The target was a STAS/SEC14 domain-containing protein from Eubacteriales.

Target sequence: MKRIKDKFESEYDDIQLAINKKSFELNYNGGTIWCEHLDGMGINDQEVIAKFKGDLSKMMRPSVSSNVIINLDETKITESISNEIVEGLVGDNKRLRKVAFVGVDKKHYSLFKKIHNYSGAIVEFFDDYEKAKEWVL

Starting nanobody, numbered sequentially along the chain: QVQLAETGGGLVQPGGARTLSCAASESISSFNIMGWYRQAPGKPRELVAEILRGGTTIYGDSLKGRFTISRDNAANTVNLQMNNLAPEDTALYYCNAQLYPSDETEEYWGQGTQVTVSS

Backbone model:
Amino acid sequence: MKRIKDKFESEYDDIQLAINKKSFELNYNGGTIWCEHLDGMGINDQEVIAKFKGDLSKMMRPSVSSNVIINLDETKITESISNEIVEGLVGDNKRLRKVAFVGVDKKHYSLFKKIHNYSGAIVEFFDDYEKAKEWVL
Amino acid sequence: QVQLAETGGGLVQPGGARTLSCAASESISSFNIMGWYRQAPGKPRELVAEILRGGTTIYGDSLKGRFTISRDNAANTVNLQMNNLAPEDTALYYCNAQLYPSDETEEYWGQGTQVTVSS
């Protein structure tokens, strides 16, 4: 019998490693992107929310890009995570131009699309982080 | 079946105030979003205010500061306080509730309550 714990513990190890990824602004000749790294965090929704909330003050500064990628690849999106992301992105006076989601299951699309209704930002979903970067620029 | 019932409409003088209340047949904390929309004759229905589960509020253009949306969990109502009303605020006001259990949206509307602002 294969140990379910070993597989489960391996996923947690990957979660721990990904939680150290920093969010930052990328600068390209065609524009800038705020890259919000919430990827590879597995099932730990408290840590996802804490990281997102900690990054919000930087992301929402007027001098930081209005093009945003929210990378959630290999992160389980709970109702709490999805609500916090929508509320954080629309609860500020800053007008976002584009929001690209990476690694988001289809069941979350309708709620995340409310960001457009509230802020006017164009919202799209991607499996590929590089395609998301091309699209936001 | 979710049912929403609006109260508080009626006739009001310009500059006056009014509070609309929306009672829900289910707990208001179960919805992702609750809010108020309005429709004046000959105009499209428009957002007045929404309140998200976590308490973030969204207002239609130029309405922030005059209109305030809030939740009353004890009464199980979502309330819209409207101040400094003008004739252009005359409309049928609808309560709305939204759920996102999947990619499809579940959306519920009340029958509406009329607010009429006249000189």
């Amino acid at each position: 019998m294969k140990r379910i714990k070993d597989k489960f513990e391996s996923e947690y190890d990957d979660i721990q490693l990904a939680i150290n990824k920093k969010s930052f602004e990328l600068n390209y000749n065609g524009g800038t992107i705020w890259c919000e790294h919430l990827d590879g965090m597995g099932i730990n929704d408290q840590e996802v929310i804490a990281k997102f909330k900690g990054d919000l003050s930087k992301m929402m500064r007027p001098s930081v890009s209005s093009n945003v990628i929210i990378n959630l690849d290999e992160t389980k999106i709970t109702e709490s995570i999805s609500n916090e992301i929508v509320e954080g992105l629309v609860g500020d006076n800053k007008r976002l131009r584009k929001v690209a989601f990476v690694g988001v299951d289809k069941k979350h699309y309708s709620l995340f699309k409310k960001i457009h209704n509230y802020s006017g930002a164009i919202v799209e979903f991607f499996d590929d982080y590089e395609k998301a970067k091309e699209w936001v620029l | 079946q979710v049912q929403l019932a609006e109260t508080g409409g009626g006739l009001v003088q310009p500059g006056g105030a009014r509070t609309l209340s929306c009672a829900a047949s289910e707990s208001i904390s179960s919805f992702n979003i609750m809010g108020w929309y309005r429709q004046a004759p000959g105009k499209p229905r428009e957002l007045v205010a929404e309140i998200l589960r976590g308490g973030t509020t969204i207002y239609g253009d130029s309405l922030k500061g005059r209109f305030t949306i809030s939740r009353d969990n004890a009464a199980n109502t979502v309330n819209l306080q409207m101040n400094n009303l003008a004739p252009e605020d005359t409309a049928l006001y609808y309560c709305n509730a939204q759920l996102y259990p999947s990619d499809e949206t579940e959306e519920y509307w009340g029958q509406g309550t009329q607010v009429t602002v006249s000189s």

Every structure and binding outcome here came from computation, and none was measured.

## Mutant 1: Q98F and Y100R

The predicted grip of the Q98F/Y100R mutant on the target was far looser than that of the starting nanobody. In the binder's CDR3, Q98 had hydrogen-bonded to target K114, and Y100 had rested against target S110, L111 and K114. The mutant could not be placed reliably, so its contacts were unknown. Removing a hydrogen-bond partner and bringing a positive charge near a lysine may both have hurt. The starting nanobody remained the working design.

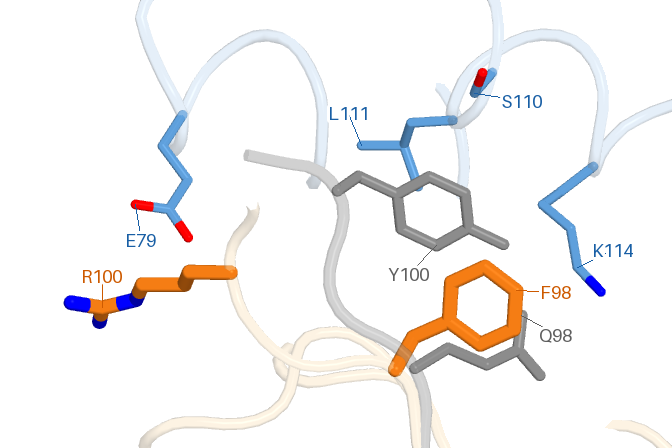
Y100R and Q98F laid onto the earlier pose near target E79, S110, L111 and K114, with old side chains gray, new ones orange and target residues blue. Only one of the repeated predictions is pictured each time, with dashes for its possible hydrogen bonds; the text goes by what most predictions agree on, which may be fewer bonds.

## Mutant 2: L52V and Q98F

With L52V and Q98F, the binder's engagement with the target was expected to be impaired. Binder L52, in CDR2, had lain against target E87 and Y118. Valine has a shorter reach, and phenylalanine cannot reproduce the hydrogen bond from binder Q98 to target K114. Either could have mattered, but no dependable complex emerged to show which. Both swaps were dropped.

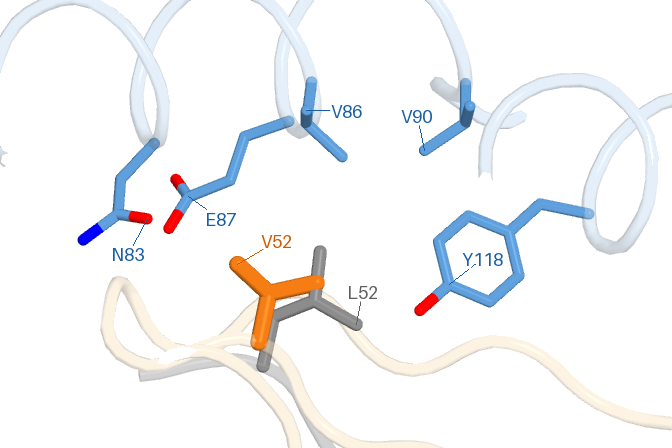
L52V with target N83, V86, E87, V90 and Y118.

## Mutant 3: L52V and E104T

When it came to L52V with E104T, predicted binding got much worse, and the mutant had no clear position on the target. Binder E104, in CDR3, had only grazed target S110, whereas binder L52 had packed against target E87 and Y118. That made the shortened leucine the more obvious suspect, although the loss of a negative charge near the target's lysines could also have counted. Neither swap was kept.

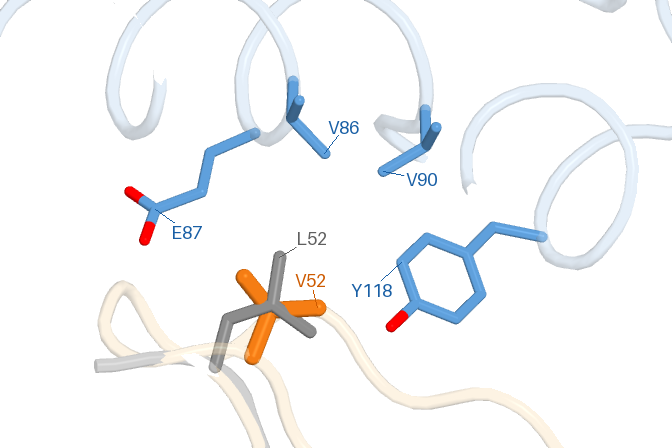
L52V with target V86, E87, V90 and Y118.

## Mutant 4: E50D and D103T

Modelled binding after E50D and D103T was improved. In CDR2, the shorter D50 kept both the hydrogen bond and the packing with target Y118. In CDR3, D103 had touched target K106 and made a backbone hydrogen bond to target S110, while T103 leaned on target K107 instead. Binder N32 also gained a hydrogen bond to target N83. The loops may have settled into a better fit, though neither swap could be credited alone. Both entered the working design.

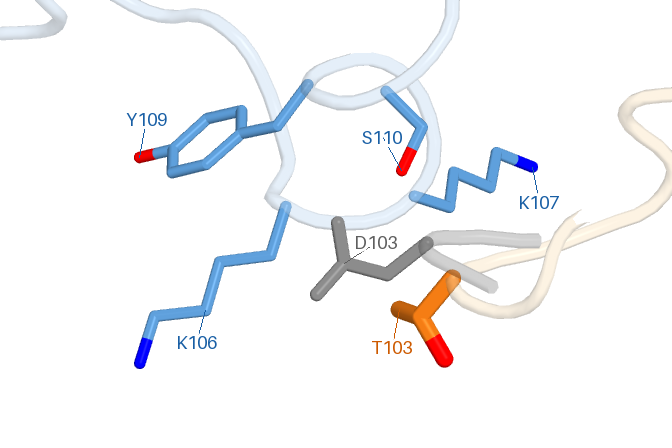
D103T with target K106, K107, Y109 and S110.

## Mutant 5: L52Q and Y100I

The L52Q/Y100I mutant's computed grip was far looser than the working design's, and it yielded no trustworthy pose. Glutamine put a polar amide where binder L52 had met target E87 and Y118. Isoleucine replaced the flat ring that had covered target S110, L111 and K114 with a branched side chain. Packing may have suffered at either site, and both swaps were discarded.

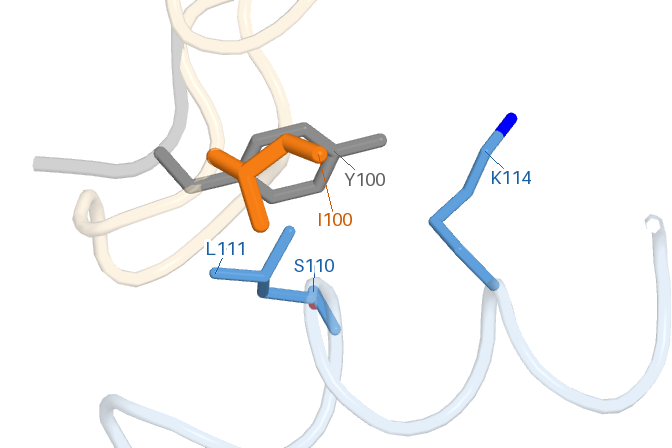
Y100I laid onto the earlier pose beside target S110, L111 and K114.

## Mutant 6: R53L and I58F

Once the binder took on R53L and I58F, both in CDR2, its predicted engagement was impaired. Binder R53 had formed a salt bridge with target E79, but the neutral L53 merely brushed target N83 and E87. Binder F58 packed against target V90 and Y118, as isoleucine had. The lost charge pair was the likelier cause, although a cost from the bulkier ring could not be excluded. The working design did not change.

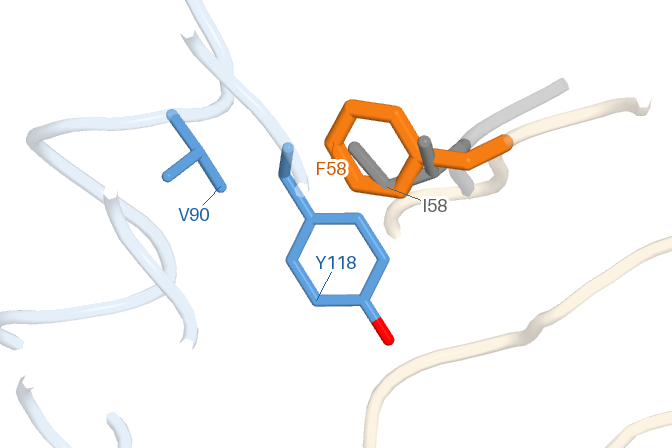
I58F with target V90 and Y118.

## Mutant 7: L52Y and T56Y

As for L52Y with T56Y, modelled binding got much worse. Binder T56, in CDR2, had held target E87 through packing and through backbone and side-chain hydrogen bonds, and binder L52 had touched the same glutamate. Placing large rings at both positions may have crowded this patch, but the mutant's placement was too uncertain to confirm it. Neither swap was carried forward.

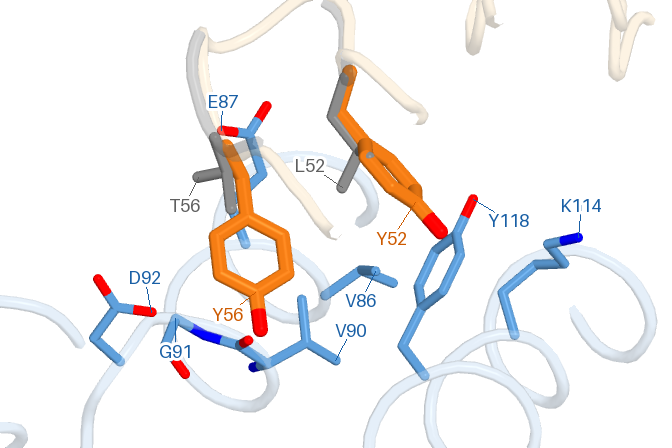
T56Y and L52Y laid onto the earlier pose near target residues including E87, V90 and Y118.

## Mutant 8: G54K and Y100H

Predicted binding after G54K and Y100H was reduced. In CDR2, K54 exchanged glycine's backbone hydrogen bond to target E87 for a salt bridge with target E84. Binder H100 left target S110, L111 and K114 to lie against target T78 and E79 and hydrogen-bond to target S82.

The whole binder shifted. Its Y37 gained hydrogen bonds to target K114 and N117, but its I33 and L52 came away from target Y118, and its T56 lost a hydrogen bond to target E87. The new polar contacts apparently did not repay these losses, and the swaps were dropped.

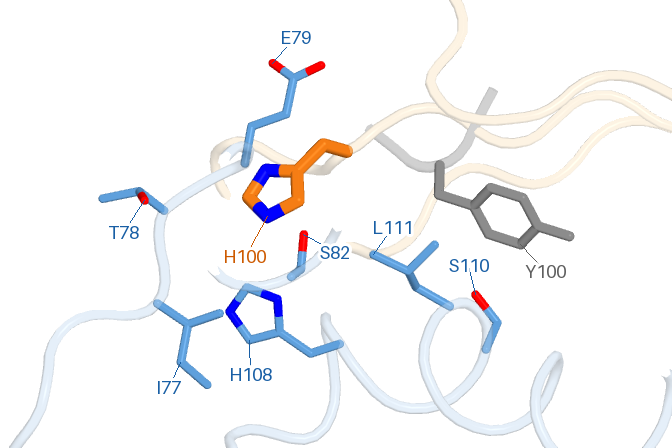
Y100H with target residues including T78, E79, S82, S110 and L111.

## Mutant 9: N32H and Q98W

The N32H/Q98W mutant's grip was computed to be looser than before. In CDR1, H32 traded asparagine's hydrogen bond to target N83 for packing against target E79, N83 and L111. Binder Q98 had been only lightly touching target K114, and W98 reached target L111.

Binder Y100 moved from target S110 and L111 to target E79 and H108, which suggested that the larger newcomers had displaced it. Binder I33 also lost target Y118, while binder Y37 gained a hydrogen bond to target K114. Neither swap was kept.

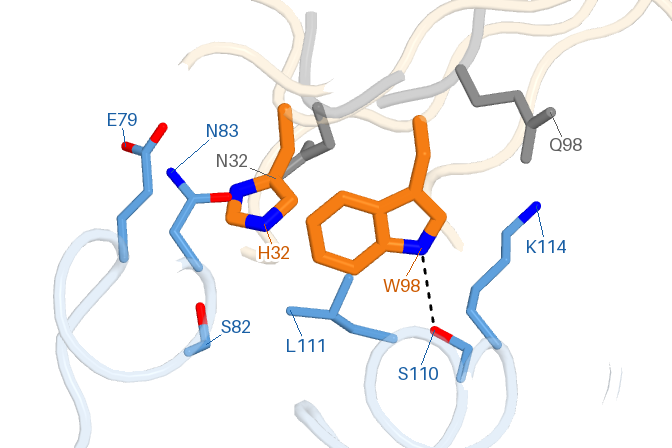
N32H and Q98W with target E79, S82, N83, S110, L111 and K114.

## Mutant 10: L52S and T56H

With L52S and T56H, engagement was expected to be severely impaired, and no reliable complex was found. Serine removed most of the nonpolar surface that binder L52 had offered target E87 and Y118. Histidine replaced the hydroxyl through which binder T56 had bonded to target E87. This mutant alone could not separate the effects, and the working design stayed as it was.

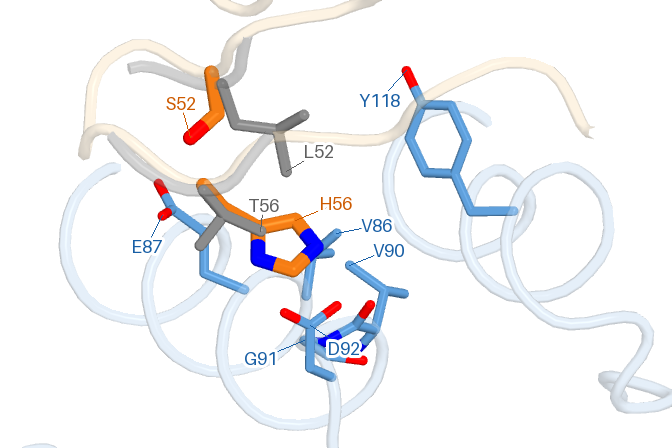
T56H and L52S laid onto the earlier pose near target residues including E87, V90 and Y118.

## Mutant 11: G55S and Y100F

When it came to G55S with Y100F, predicted binding got better. In CDR2, S55 only skimmed target E87, as glycine had. Binder F100 kept the packing against target S110, L111 and K114, suggesting that this site needed the ring more than the hydroxyl. Binder T103 gained a backbone hydrogen bond to target S110. The contacts did not reveal which swap was responsible. Both joined E50D and D103T in the working design.

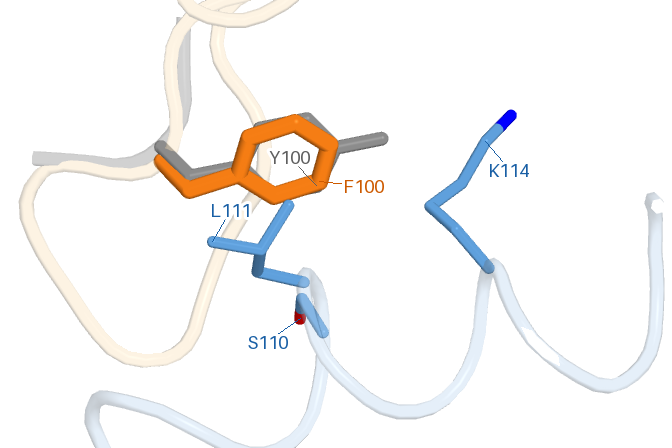
Y100F with target S110, L111 and K114.

## Mutant 12: T56S and F100L

Computed binding after T56S and F100L was reduced. Binder S56 touched target N83 and E87 but lacked threonine's hydrogen bonds to E87. Binder L100 kept target S110 and L111 but no longer reached K114.

The pose moved, costing binder N32 its hydrogen bonds to target E79 and N83, and binder I33 its contact with target Y118. In return, binder L47 met target Y118, binder L52 met target N83, and binder S102 hydrogen-bonded to the backbone of target K106. The smaller side chains may have filled the interface less well, and both were discarded.

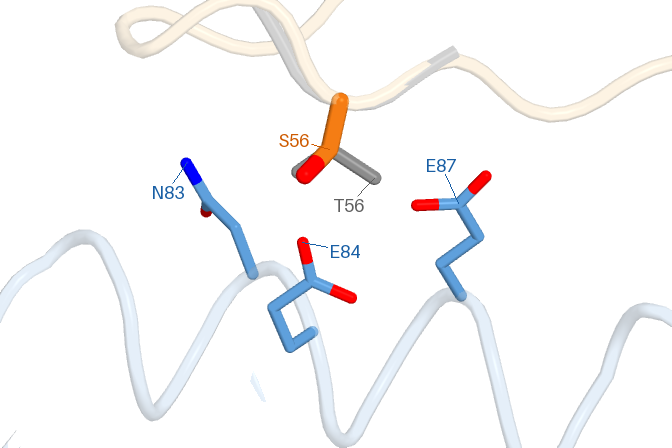
T56S near target N83, E84 and E87, with the old binder laid onto the new pose.

## Mutant 13: L52R and Q98A

The L52R/Q98A mutant's predicted grip was far looser, with no credible pose. Binder Q98 had made only slight contact with target K114, so suspicion fell mainly on losing binder L52 from target E87 and Y118. Arginine could in principle pair with that glutamate, but a long, charged side chain may have fitted poorly in the leucine's space. Neither swap was retained.

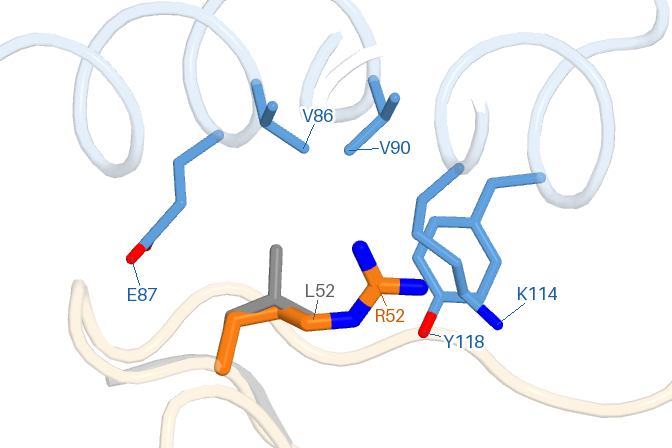
L52R laid onto the earlier pose near target V86, E87, V90, K114 and Y118.

## Mutant 14: S30R and T56H

Once the binder took on S30R and T56H, its modelled engagement was enhanced. Position 30, in CDR1, had no consistent target contact before or after. Binder H56 gave up threonine's hydrogen bonds to target E87, but spread across target N83, E84 and E87 and hydrogen-bonded to E84. As the pose shifted, binder framework residue L47 reached target Y118 and binder L52 reached target N83. Binder N32 lost its hydrogen bonds to target E79 and N83, and binder I33 left target Y118.

These changes resembled those in mutant 12, and histidine may have suited the arrangement better than serine, though an indirect effect of S30R remained possible. The result also pointed to L52S as the likelier problem in mutant 10. S30R and T56H both entered the working design.

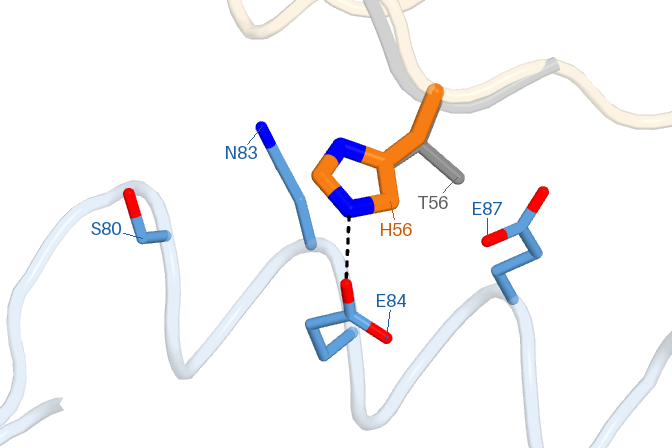
T56H near target S80, N83, E84 and E87, with the old binder laid onto the new pose.

## Mutant 15: I58V and S102L

As for I58V with S102L, predicted binding got much worse, and the mutant could not be positioned with confidence. Binder I58 had been nestled against target E87, V90 and Y118, where valine may have left a gap. In CDR3, S102 had only brushed target K107 and S110, and leucine added nonpolar bulk beside those polar residues. The old contacts did not readily explain so large a drop. Both swaps were dropped.

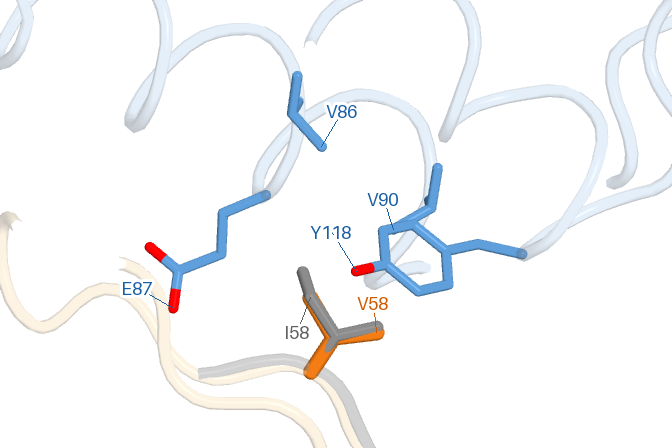
I58V laid onto the earlier pose near target V86, E87, V90 and Y118.

## Mutant 16: D50F and R53N

Computed binding after D50F and R53N was sharply reduced, again without a dependable pose. Phenylalanine could not supply the hydrogen bond from binder D50 to target Y118, and neutral asparagine could not replace the salt bridge from binder R53 to target E79. Either loss could have contributed, and the working design was left unchanged.

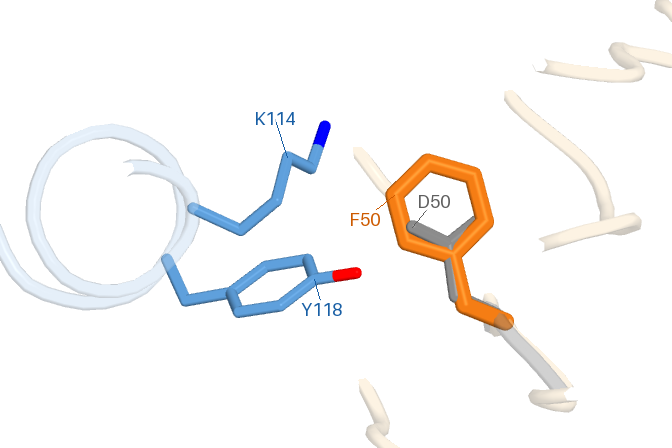
D50F laid onto the earlier pose near target K114 and Y118.

## Final design

The best design was mutant 14, which carried S30R, E50D, G55S, T56H, Y100F and D103T. It was predicted to bind far better than the starting nanobody, and its interface was modelled with confidence.

Final sequence: QVQLAETGGGLVQPGGARTLSCAASESISRFNIMGWYRQAPGKPRELVADILRGSHTIYGDSLKGRFTISRDNAANTVNLQMNNLAPEDTALYYCNAQLFPSTETEEYWGQGTQVTVSS

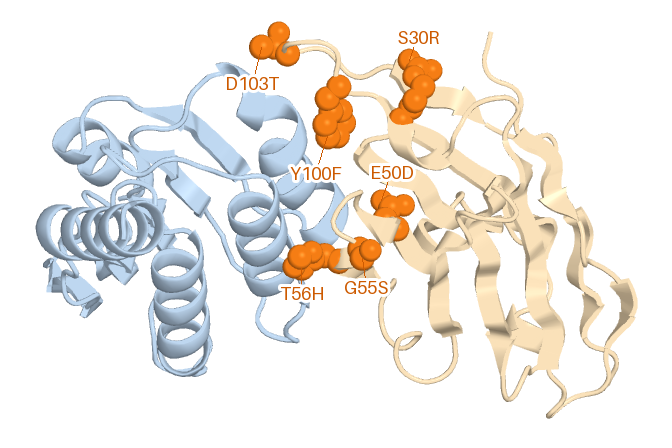
The final complex, with the target pale blue, the binder pale orange and the side chains that differ from the start as orange spheres.

## What the predictions favored

The predictions favored a binder that held the target's helices mainly through CDR2 and CDR3. Along the target's acidic stretch, they favored a positive binder R53 opposite target E79, and a polar ring, binder H56, over target N83, E84 and E87. Around target Y118, they favored a hydrogen-bonding carboxylate at binder position 50, with aliphatic packing from binder L47 and I58, the latter also covering target V90.

On the lysine-rich helix, they favored phenylalanine or tyrosine at binder position 100, against target S110 and L111. Binder I33 packed against target K114, binder Q98 hydrogen-bonded to it, and binder T103 engaged target K106 and S110.

The predictions went against every mutant that replaced binder L52, whether with a smaller, polar, aromatic or charged side chain. They also went against those that changed binder R53, I58 or Q98, or put arginine, isoleucine, histidine or leucine at position 100. Because swaps always came in pairs, each of these single-position preferences remained an inference.